# A helical minibinder against a Bacteroidota DUF6984 protein

The target was a DUF6984 domain-containing protein from Bacteroidota, or possibly one domain of it: MQREIKQKEKDLIAYLLEQLPTNSNQYRIPLQVTELQDGGMGSIRLTDKGRHHKDLIQMQYVDVDGQMVIITLTESHAGELFELDIWKVDFSALKQYPTVEELKPLS

The starting binder was a minibinder of 79 residues: DLEEEIFEILESMDEEEADKYTEFVSSFLEWKRKAEEIFEEAASDGDFSEEEREEFEYQERKAERMLRNLQLLIEEARQ

Backbone model:
């Protein structure tokens, strides 16, 4: 379902872009996103065209129920932001969206 | 192939450590099976709509990412 991006989603994406080893100002955070059907984990598509090319950065945090969550920001072949993927390792719905202070590198 | 590598790593662990990750692998395999069902249903007439292709690609990409992340978590636990 396409919708306006939420402030928490913008904050998370902006933080992830700041962690990239290259200059992050080449990417634009969209005003509209598409919710992905992932069982309530909160993954979103950031563009309505193109195909996944590569993962830009991965981070992790622990949800309030103690489950690890892995967050991946990706780009398309056109060099646009493609997807913010959120995978909670037990496949349950996300209980609390992360704040940037909770994030740690995946490894 | 990645699935086989994960199971081999789990077999090399003691029982308590391996139990910690077995449910993750089972959940991954169930997700991958759902992706295969989506592909089979979408391809039943021998042609993919753009929407079916995107759904299949999303499920495959997510499954592959999940598996790679599980490998990393298992390797961290073993060091």
């Amino acid at each position: 379902m396409q919708r306006e991006i939420k402030q928490k989603e913008k904050d998370l994406i902006a933080y992830l872009l700041e962690q990239l080893p290259t200059n992050s100002n080449q990417y634009r955070i969209p005003l509209q996103v598409t919710e992905l059907q992932d069982g309530g984990m909160g993954s979103i598509r950031l563009t309505d065209k193109g195909r996944h090319h590569k993962d830009l950065i991965q981070m992790q945090y622990v949800d309030v129920d103690g489950q690890m969550v892995i967050i991946t920001l990706t780009e398309s072949h056109a060099g646009e932001l493609f997807e913010l993927d959120i995978w909670k390792v037990d496949f349950s719905a996300l209980k609390q969206y992360p704040t940037v202070e909770e994030l740690k590198p995946l490894s | 192939d990645l699935e086989e590598e994960i199971f081999e790593i789990l077999e090399s662990m003691d029982e308590e450590e391996a139990d910690k990750y077995t449910e993750f692998v089972s959940s991954f395999l169930e997700w991958k099976r759902k992706a295969e069902e989506i592909f089979e249903e979408a391809a039943s007439d021998g042609d993919f709509s753009e929407e079916e292709r995107e759904e299949f690609e999303y499920q495959e990409r997510k499954a592959e990412r999940m598996l790679r992340n599980l490998q990393l978590l298992i390797e961290e636990a073993r060091q």

The site lay across several strands of the target and their adjoining loops. One part was charged, with target D38, D55, E83 and D85 forming an acidic patch, flanked by R51 and H52. The other was hydrophobic, built from target M68, I70, W87 and F91. The binder's third helix spanned both, presenting R61, K62 and R65 to the acids and M66 and L73 to the hydrophobic surface. From its second helix, S27 and W31 rested on target F91.

All the structures were predicted and all the outcomes computed from their interfaces; nothing was measured. Each round made one swap in the parent, meaning the best design up to that point.

## Along the third helix

The first round assessed R61->N, and the variant was predicted to underperform the parent. Binder R61 had lain against target H52 and formed a salt bridge with target E83. Asparagine is neutral and much shorter, so it probably could not replace that long, basic side chain. The variant could not be placed reliably on the target, leaving its contacts unknown, and R61 stayed.

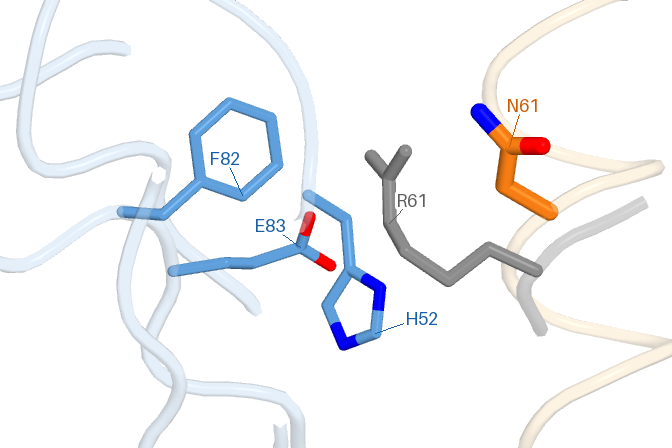
R61->N is shown near target H52, F82 and E83, with the old side chain in gray, the new one in orange and the target's residues in blue. Here and below, any dashes link polar atoms that lie close in one sampled model; the text follows the consensus of the predictions, so the two can differ.

Next to the parent, the L73->W variant was predicted to bind worse. The binder's leucine had sat against target M68. Tryptophan is also hydrophobic, but its large, rigid ring may have been hard to accommodate there. With no trustworthy model of the new complex, crowding remained only an inference. The leucine was kept.

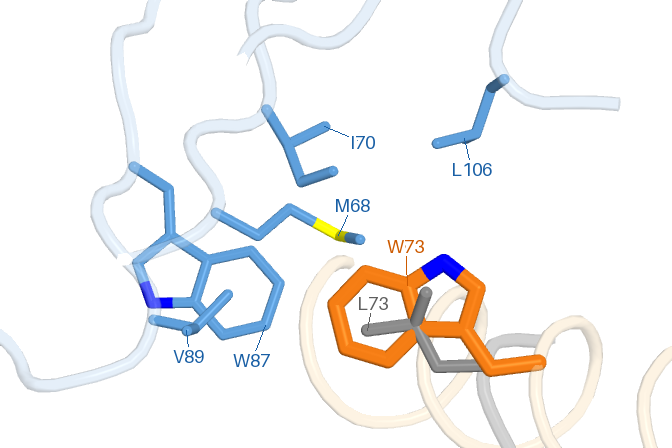
L73->W is shown among target M68, I70, W87, V89 and L106.

With K62->E, the binder was expected to bind far more weakly than the parent. Its lysine had made salt bridges to target D38 and D85, along with hydrogen bonds to target S43 and the backbone of I86. The modelling gave no dependable arrangement for the glutamate variant, but the chemistry suggested a reason: a carboxylate cannot donate those hydrogen bonds and would be repelled by both acids. The swap was dropped.

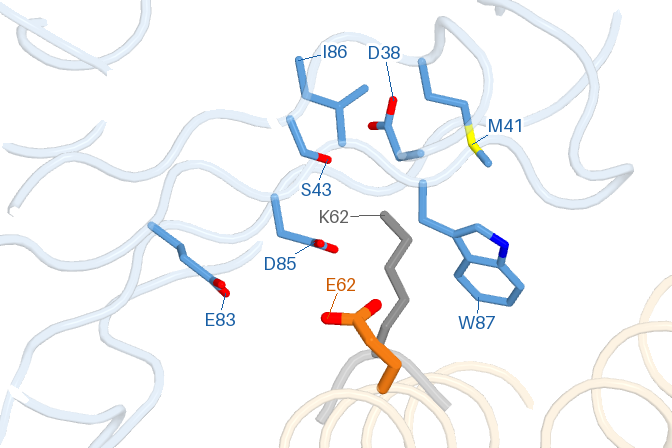
K62->E is shown with target D38, S43, E83, D85, I86 and their neighbours.

Variant E76->Q behaved in the calculations as a greatly improved binder. The binder's glutamate had only grazed target L106 and S107, whereas the glutamine formed a hydrogen bond with target Q60. An amide has about the same reach as the acid, but it can donate hydrogen bonds as well as accept them and is easier to withdraw from water.

Contacts also changed at the far end of the helix. Binder E54 took over from E57 as the salt-bridge partner of target R51, and binder E55 paired with target R45, while binder Y58 and R61 lost their packing against target L36 and H52, respectively. The gain may therefore have reflected the seating of the whole helix as well as the new bond. This variant became the parent.

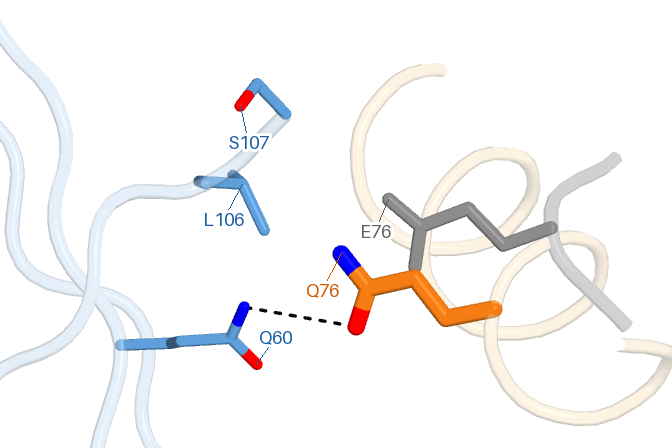
E76->Q is shown beside target Q60, L106 and S107.

## The hydrophobic surface

For M66->F, predicted binding deteriorated relative to the new parent. The phenylalanine touched target W87 and F91, as the methionine had, but the binder shifted on the target. Its salt bridges from E54 to target R51 and from E55 to target R45 were lost, although binder Y58 gained contact with target L36 and D38, and binder R61 with target H52. A flexible methionine could probably mould itself to the two rings where a rigid phenyl group required the helix to move. M66 was retained.

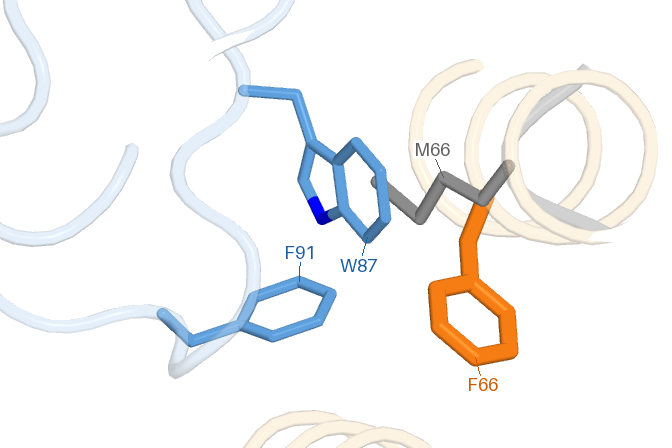
M66->F is shown against target W87 and F91.

Between the parent and the L73->Q variant, the better predicted binder was the parent, by a wide margin. Binder L73 had been touching both M68 and I70 of the target, and glutamine kept only M68. Nearby, binder N69 and L72 both lost contact with target L106. A polar amide was probably a poor match for this greasy surface. Together with the tryptophan result, that suggested a need for a hydrophobic side chain of moderate size, and leucine stayed.

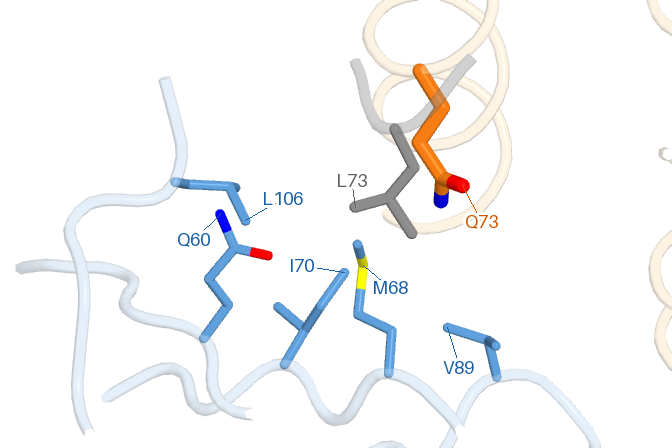
L73->Q is shown with target Q60, M68, I70, V89 and L106.

## The rim of the acidic patch

The next round assessed Y58->H, which was predicted to fall far short of the parent. The binder's tyrosine had nestled against target H52, F82 and E83 and made a hydrogen bond to E83. Histidine preserved a bond to that acid but leaned on target L36 instead. The salt bridges from binder E54 and E55 disappeared, while binder R61 regained its packing on target H52. A hydrogen bond alone was apparently not enough without the fit of the larger ring, and the swap was rejected.

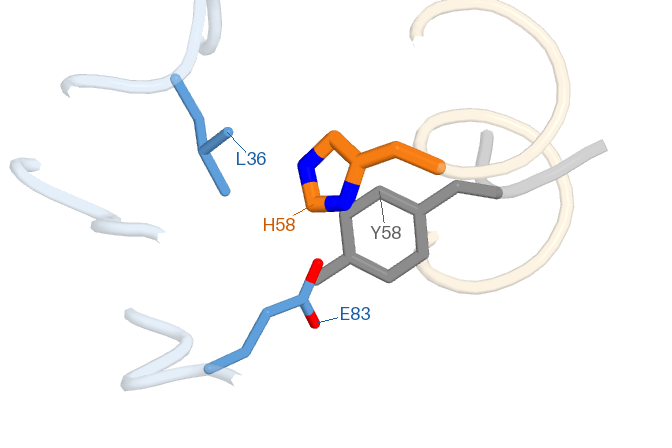
Y58->H is shown near target L36 and E83, with the old binder superimposed on the new pose.

Compared with the parent, the Y58->R variant was computed to bind far worse. A positive charge might have been expected to suit target E83, but the swap removed the ring that had lain against that residue and target H52 and F82. No reliable binding geometry emerged, so the arginine's contacts could not be read. Both substitutions pointed to tyrosine's combination of a broad aromatic face and a hydroxyl tip, and Y58 remained.

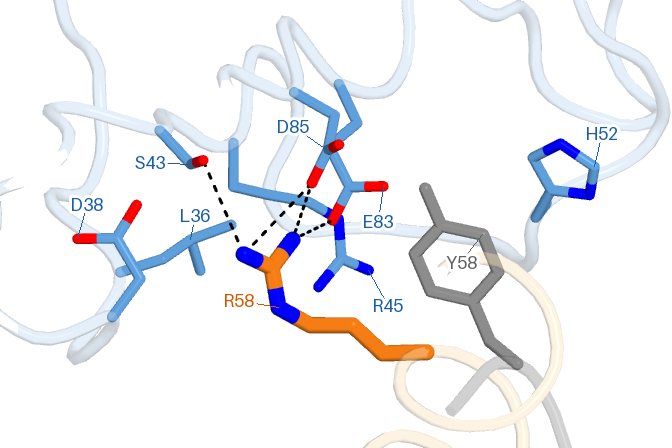
Y58->R is shown amid target L36, D38, S43, R45, H52, E83 and D85.

With E54->D, the binder was predicted to bind more strongly than the parent. Its glutamate had both touched target R51 and formed a salt bridge with it. Aspartate, one methylene shorter, kept the contact but gave up the salt bridge, so the contacts did not explain the improvement. D54 was carried forward alongside Q76.

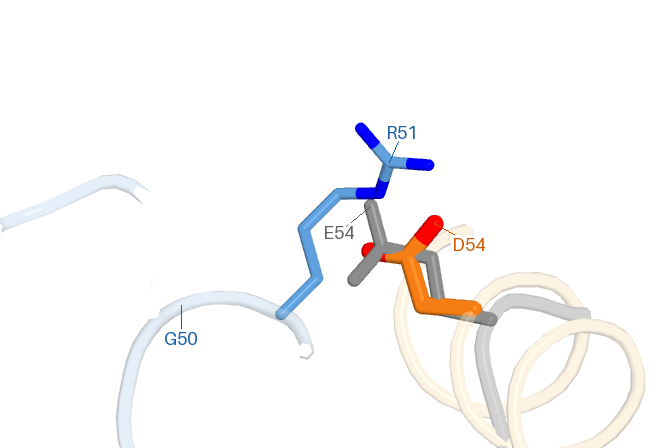
E54->D is shown next to target G50 and R51.

## The second helix and the target's aromatic pair

Variant F28->V was modelled as an improved binder. Despite its size, the binder's phenylalanine had scarcely reached target F91, whereas valine made contact with both W87 and F91 of the target. The compact side chain may have let the second helix settle more snugly against the two rings. Binder L73 lost its contact with target I70, but the balance was favourable, and V28 joined D54 and Q76 in the parent.

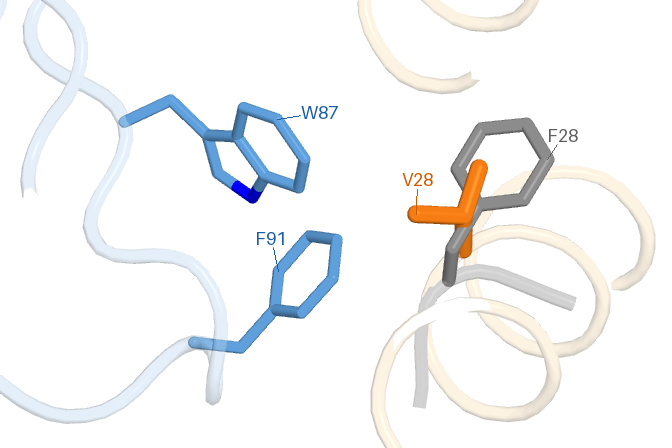
F28->V is shown against target W87 and F91.

## The binder's basic residues

With R61->K, predicted binding held about steady. In this parent, binder R61 lay along target H52 and made hydrogen bonds to both its side chain and its backbone. Lysine reproduced all of these interactions. Set beside the earlier asparagine result, this suggested that a long, positively charged donor mattered more than the guanidinium group itself. With no clear gain, the parent kept R61.

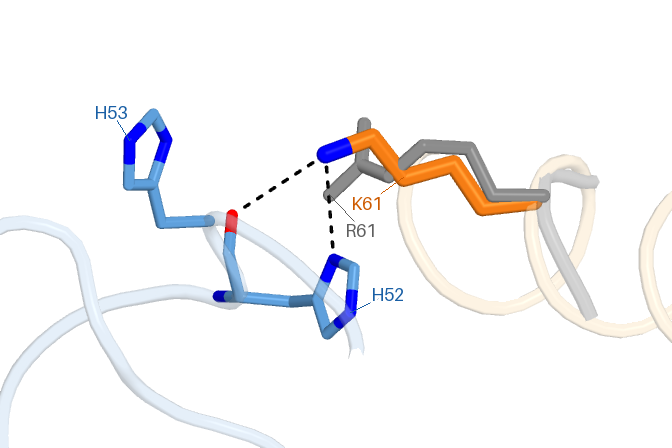
R61->K is shown beside target H52 and H53.

Of the parent and the K62->Y variant, the parent was computed to be the better binder. By now binder K62 was forming salt bridges with target E83 and D85. Tyrosine touched D85 and donated a hydrogen bond to it, but a neutral hydroxyl probably could not stand in for a charge shared between two acids. Binder L73 recovered its contact with target I70, and binder Q76 its hydrogen bond to target Q60, which had lapsed in the parent. These gains did not rescue the swap.

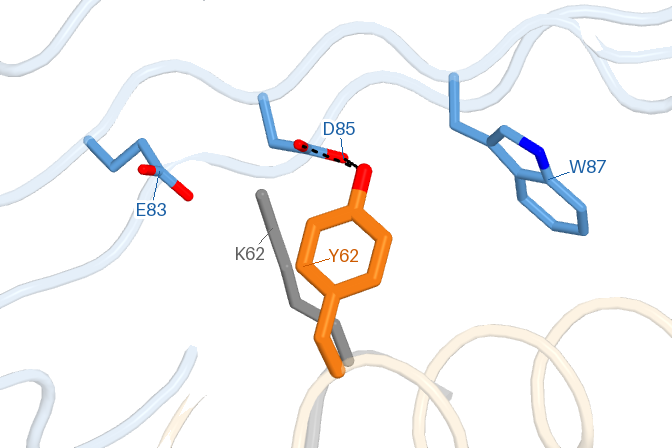
K62->Y is shown with target E83, D85 and W87.

Another round assessed K62->W, and this binder was predicted to underperform the parent severely. Tryptophan made a hydrogen bond to target D85 and reached target W87 and F91, but both salt bridges were gone. On the second helix, binder V28 lost target F91 and binder F24 lost target Q67. Binder R65 moved its packing from target T72 to H52 and D55, and binder L73 regained target I70.

Every replacement at position 62 had removed the positive charge and fared worse, and here the bulky indole seemed to disturb its neighbours as well. The lysine stayed.

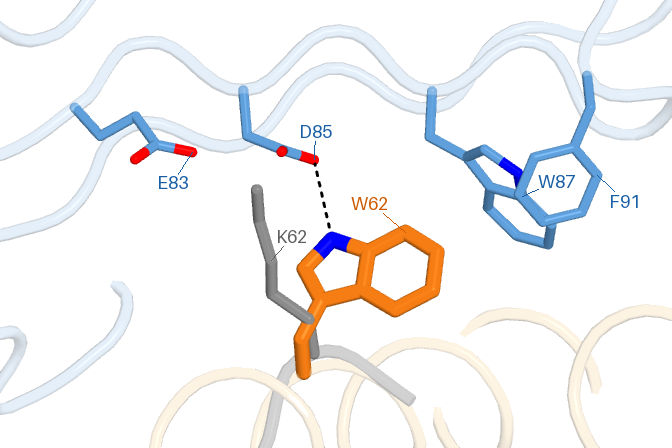
K62->W is shown among target E83, D85, W87 and F91.

## The target's flanking loops

Next to the parent, the W31->F variant was predicted to bind about equally well. Either aromatic side chain on the binder rested against target F91. A single ring appeared sufficient for that contact, with little added by the rest of the indole. The parent kept W31.

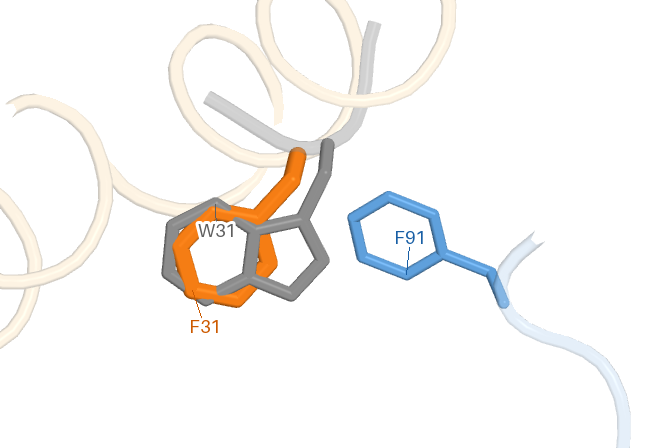
W31->F is shown against target F91.

With D54->Q, the binder was expected to bind about as strongly as the parent. Glutamine touched target R51 just as aspartate had, which suggested that a negative charge was unnecessary here. Since glutamine is about as long as glutamate, shortening alone could not account for aspartate's earlier advantage either. That preference remained unexplained, and D54 was retained.

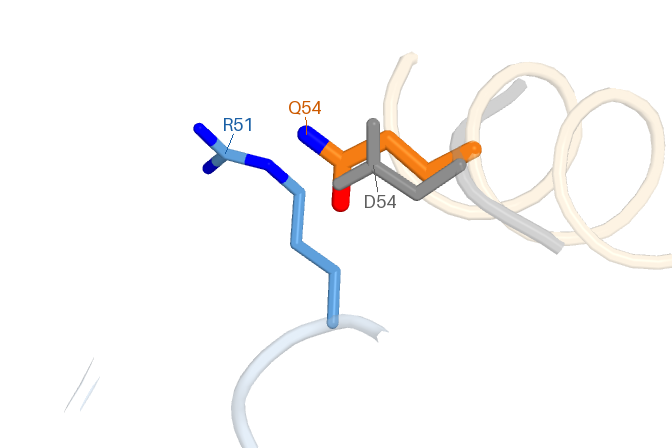
D54->Q is shown beside target R51.

Variant S27->D behaved in the modelling as roughly equivalent to the parent. The binder's serine and the aspartate that replaced it both lay against target F91, and the new carboxylate gained no polar partner. The position seemed to accept either small side chain regardless of charge, and S27 stayed.

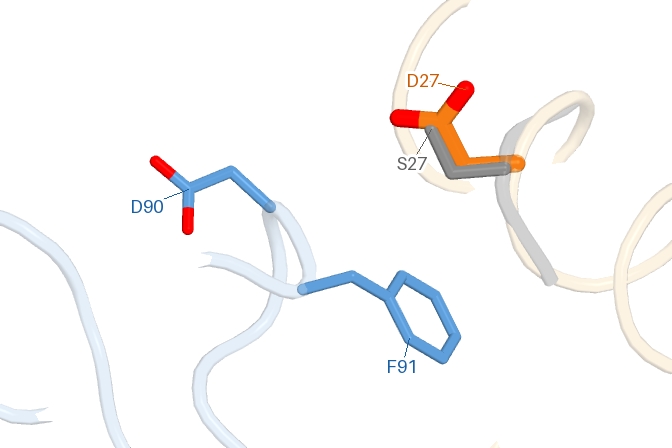
S27->D is shown near target D90 and F91.

## The acids on the target's strands

For R65->I, computed binding deteriorated sharply relative to the parent. The binder's arginine had formed salt bridges with target D55 and D85 while lying over target T72. Isoleucine touched T72 and D85 but could pair with neither acid. Binder D54 also lost contact with target R51, and binder R61 lost its hydrogen bond to the backbone of target H52. Placing hydrocarbon against an acid that had lost a partner was probably costly, and the arginine may also have steadied that stretch of helix. R65 was kept.

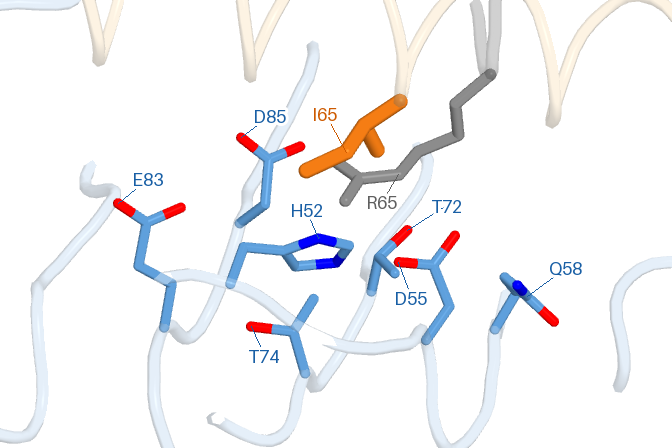
R65->I is shown with target D55, T72, D85 and the surrounding residues.

## The whole interface

The best design carried F28->V/E54->D/E76->Q and was predicted to bind far better than the starting binder, with a confidently modelled interface.

Its sequence was: DLEEEIFEILESMDEEEADKYTEFVSSVLEWKRKAEEIFEEAASDGDFSEEERDEFEYQERKAERMLRNLQLLIEQARQ

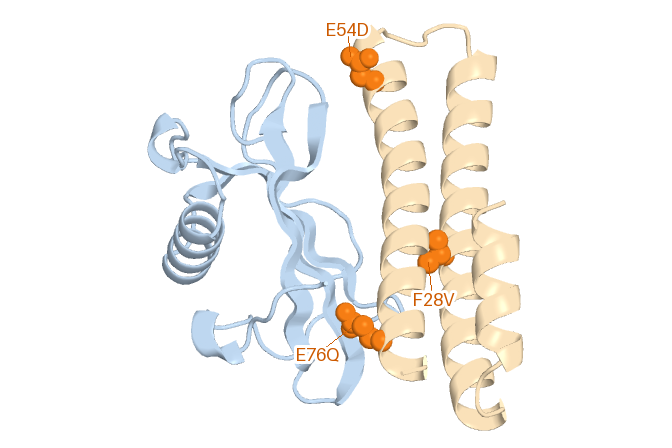
The whole final complex is shown with the target in pale blue, the binder in pale orange and the side chains that differ from the start as orange spheres.

The predictions favoured a binder that met the target's acids with long, basic side chains: K62 facing target E83 and D85, and R65 facing target D55 and D85. Beside them, binder position 61 accepted arginine or lysine against target H52, and position 58 did best as tyrosine, which combined ring packing with a hydrogen bond to target E83.

On the hydrophobic surface, the models preferred aliphatic side chains of modest size, with binder V28 and M66 against target W87 and F91, and binder L73 against target M68 and L106. At binder position 76 they strongly favoured glutamine over glutamate, and in the final complex its amide bonded to the backbone of target L106. The binder's edges were more permissive, accepting serine or aspartate at 27, tryptophan or phenylalanine at 31, and aspartate or glutamine at 54.

The changes to avoid, according to these predictions, were removing the positive charge at binder position 61, 62 or 65, exchanging Y58 for histidine or arginine, making position 73 polar, and placing bulky aromatic rings at 28, 66 or 73.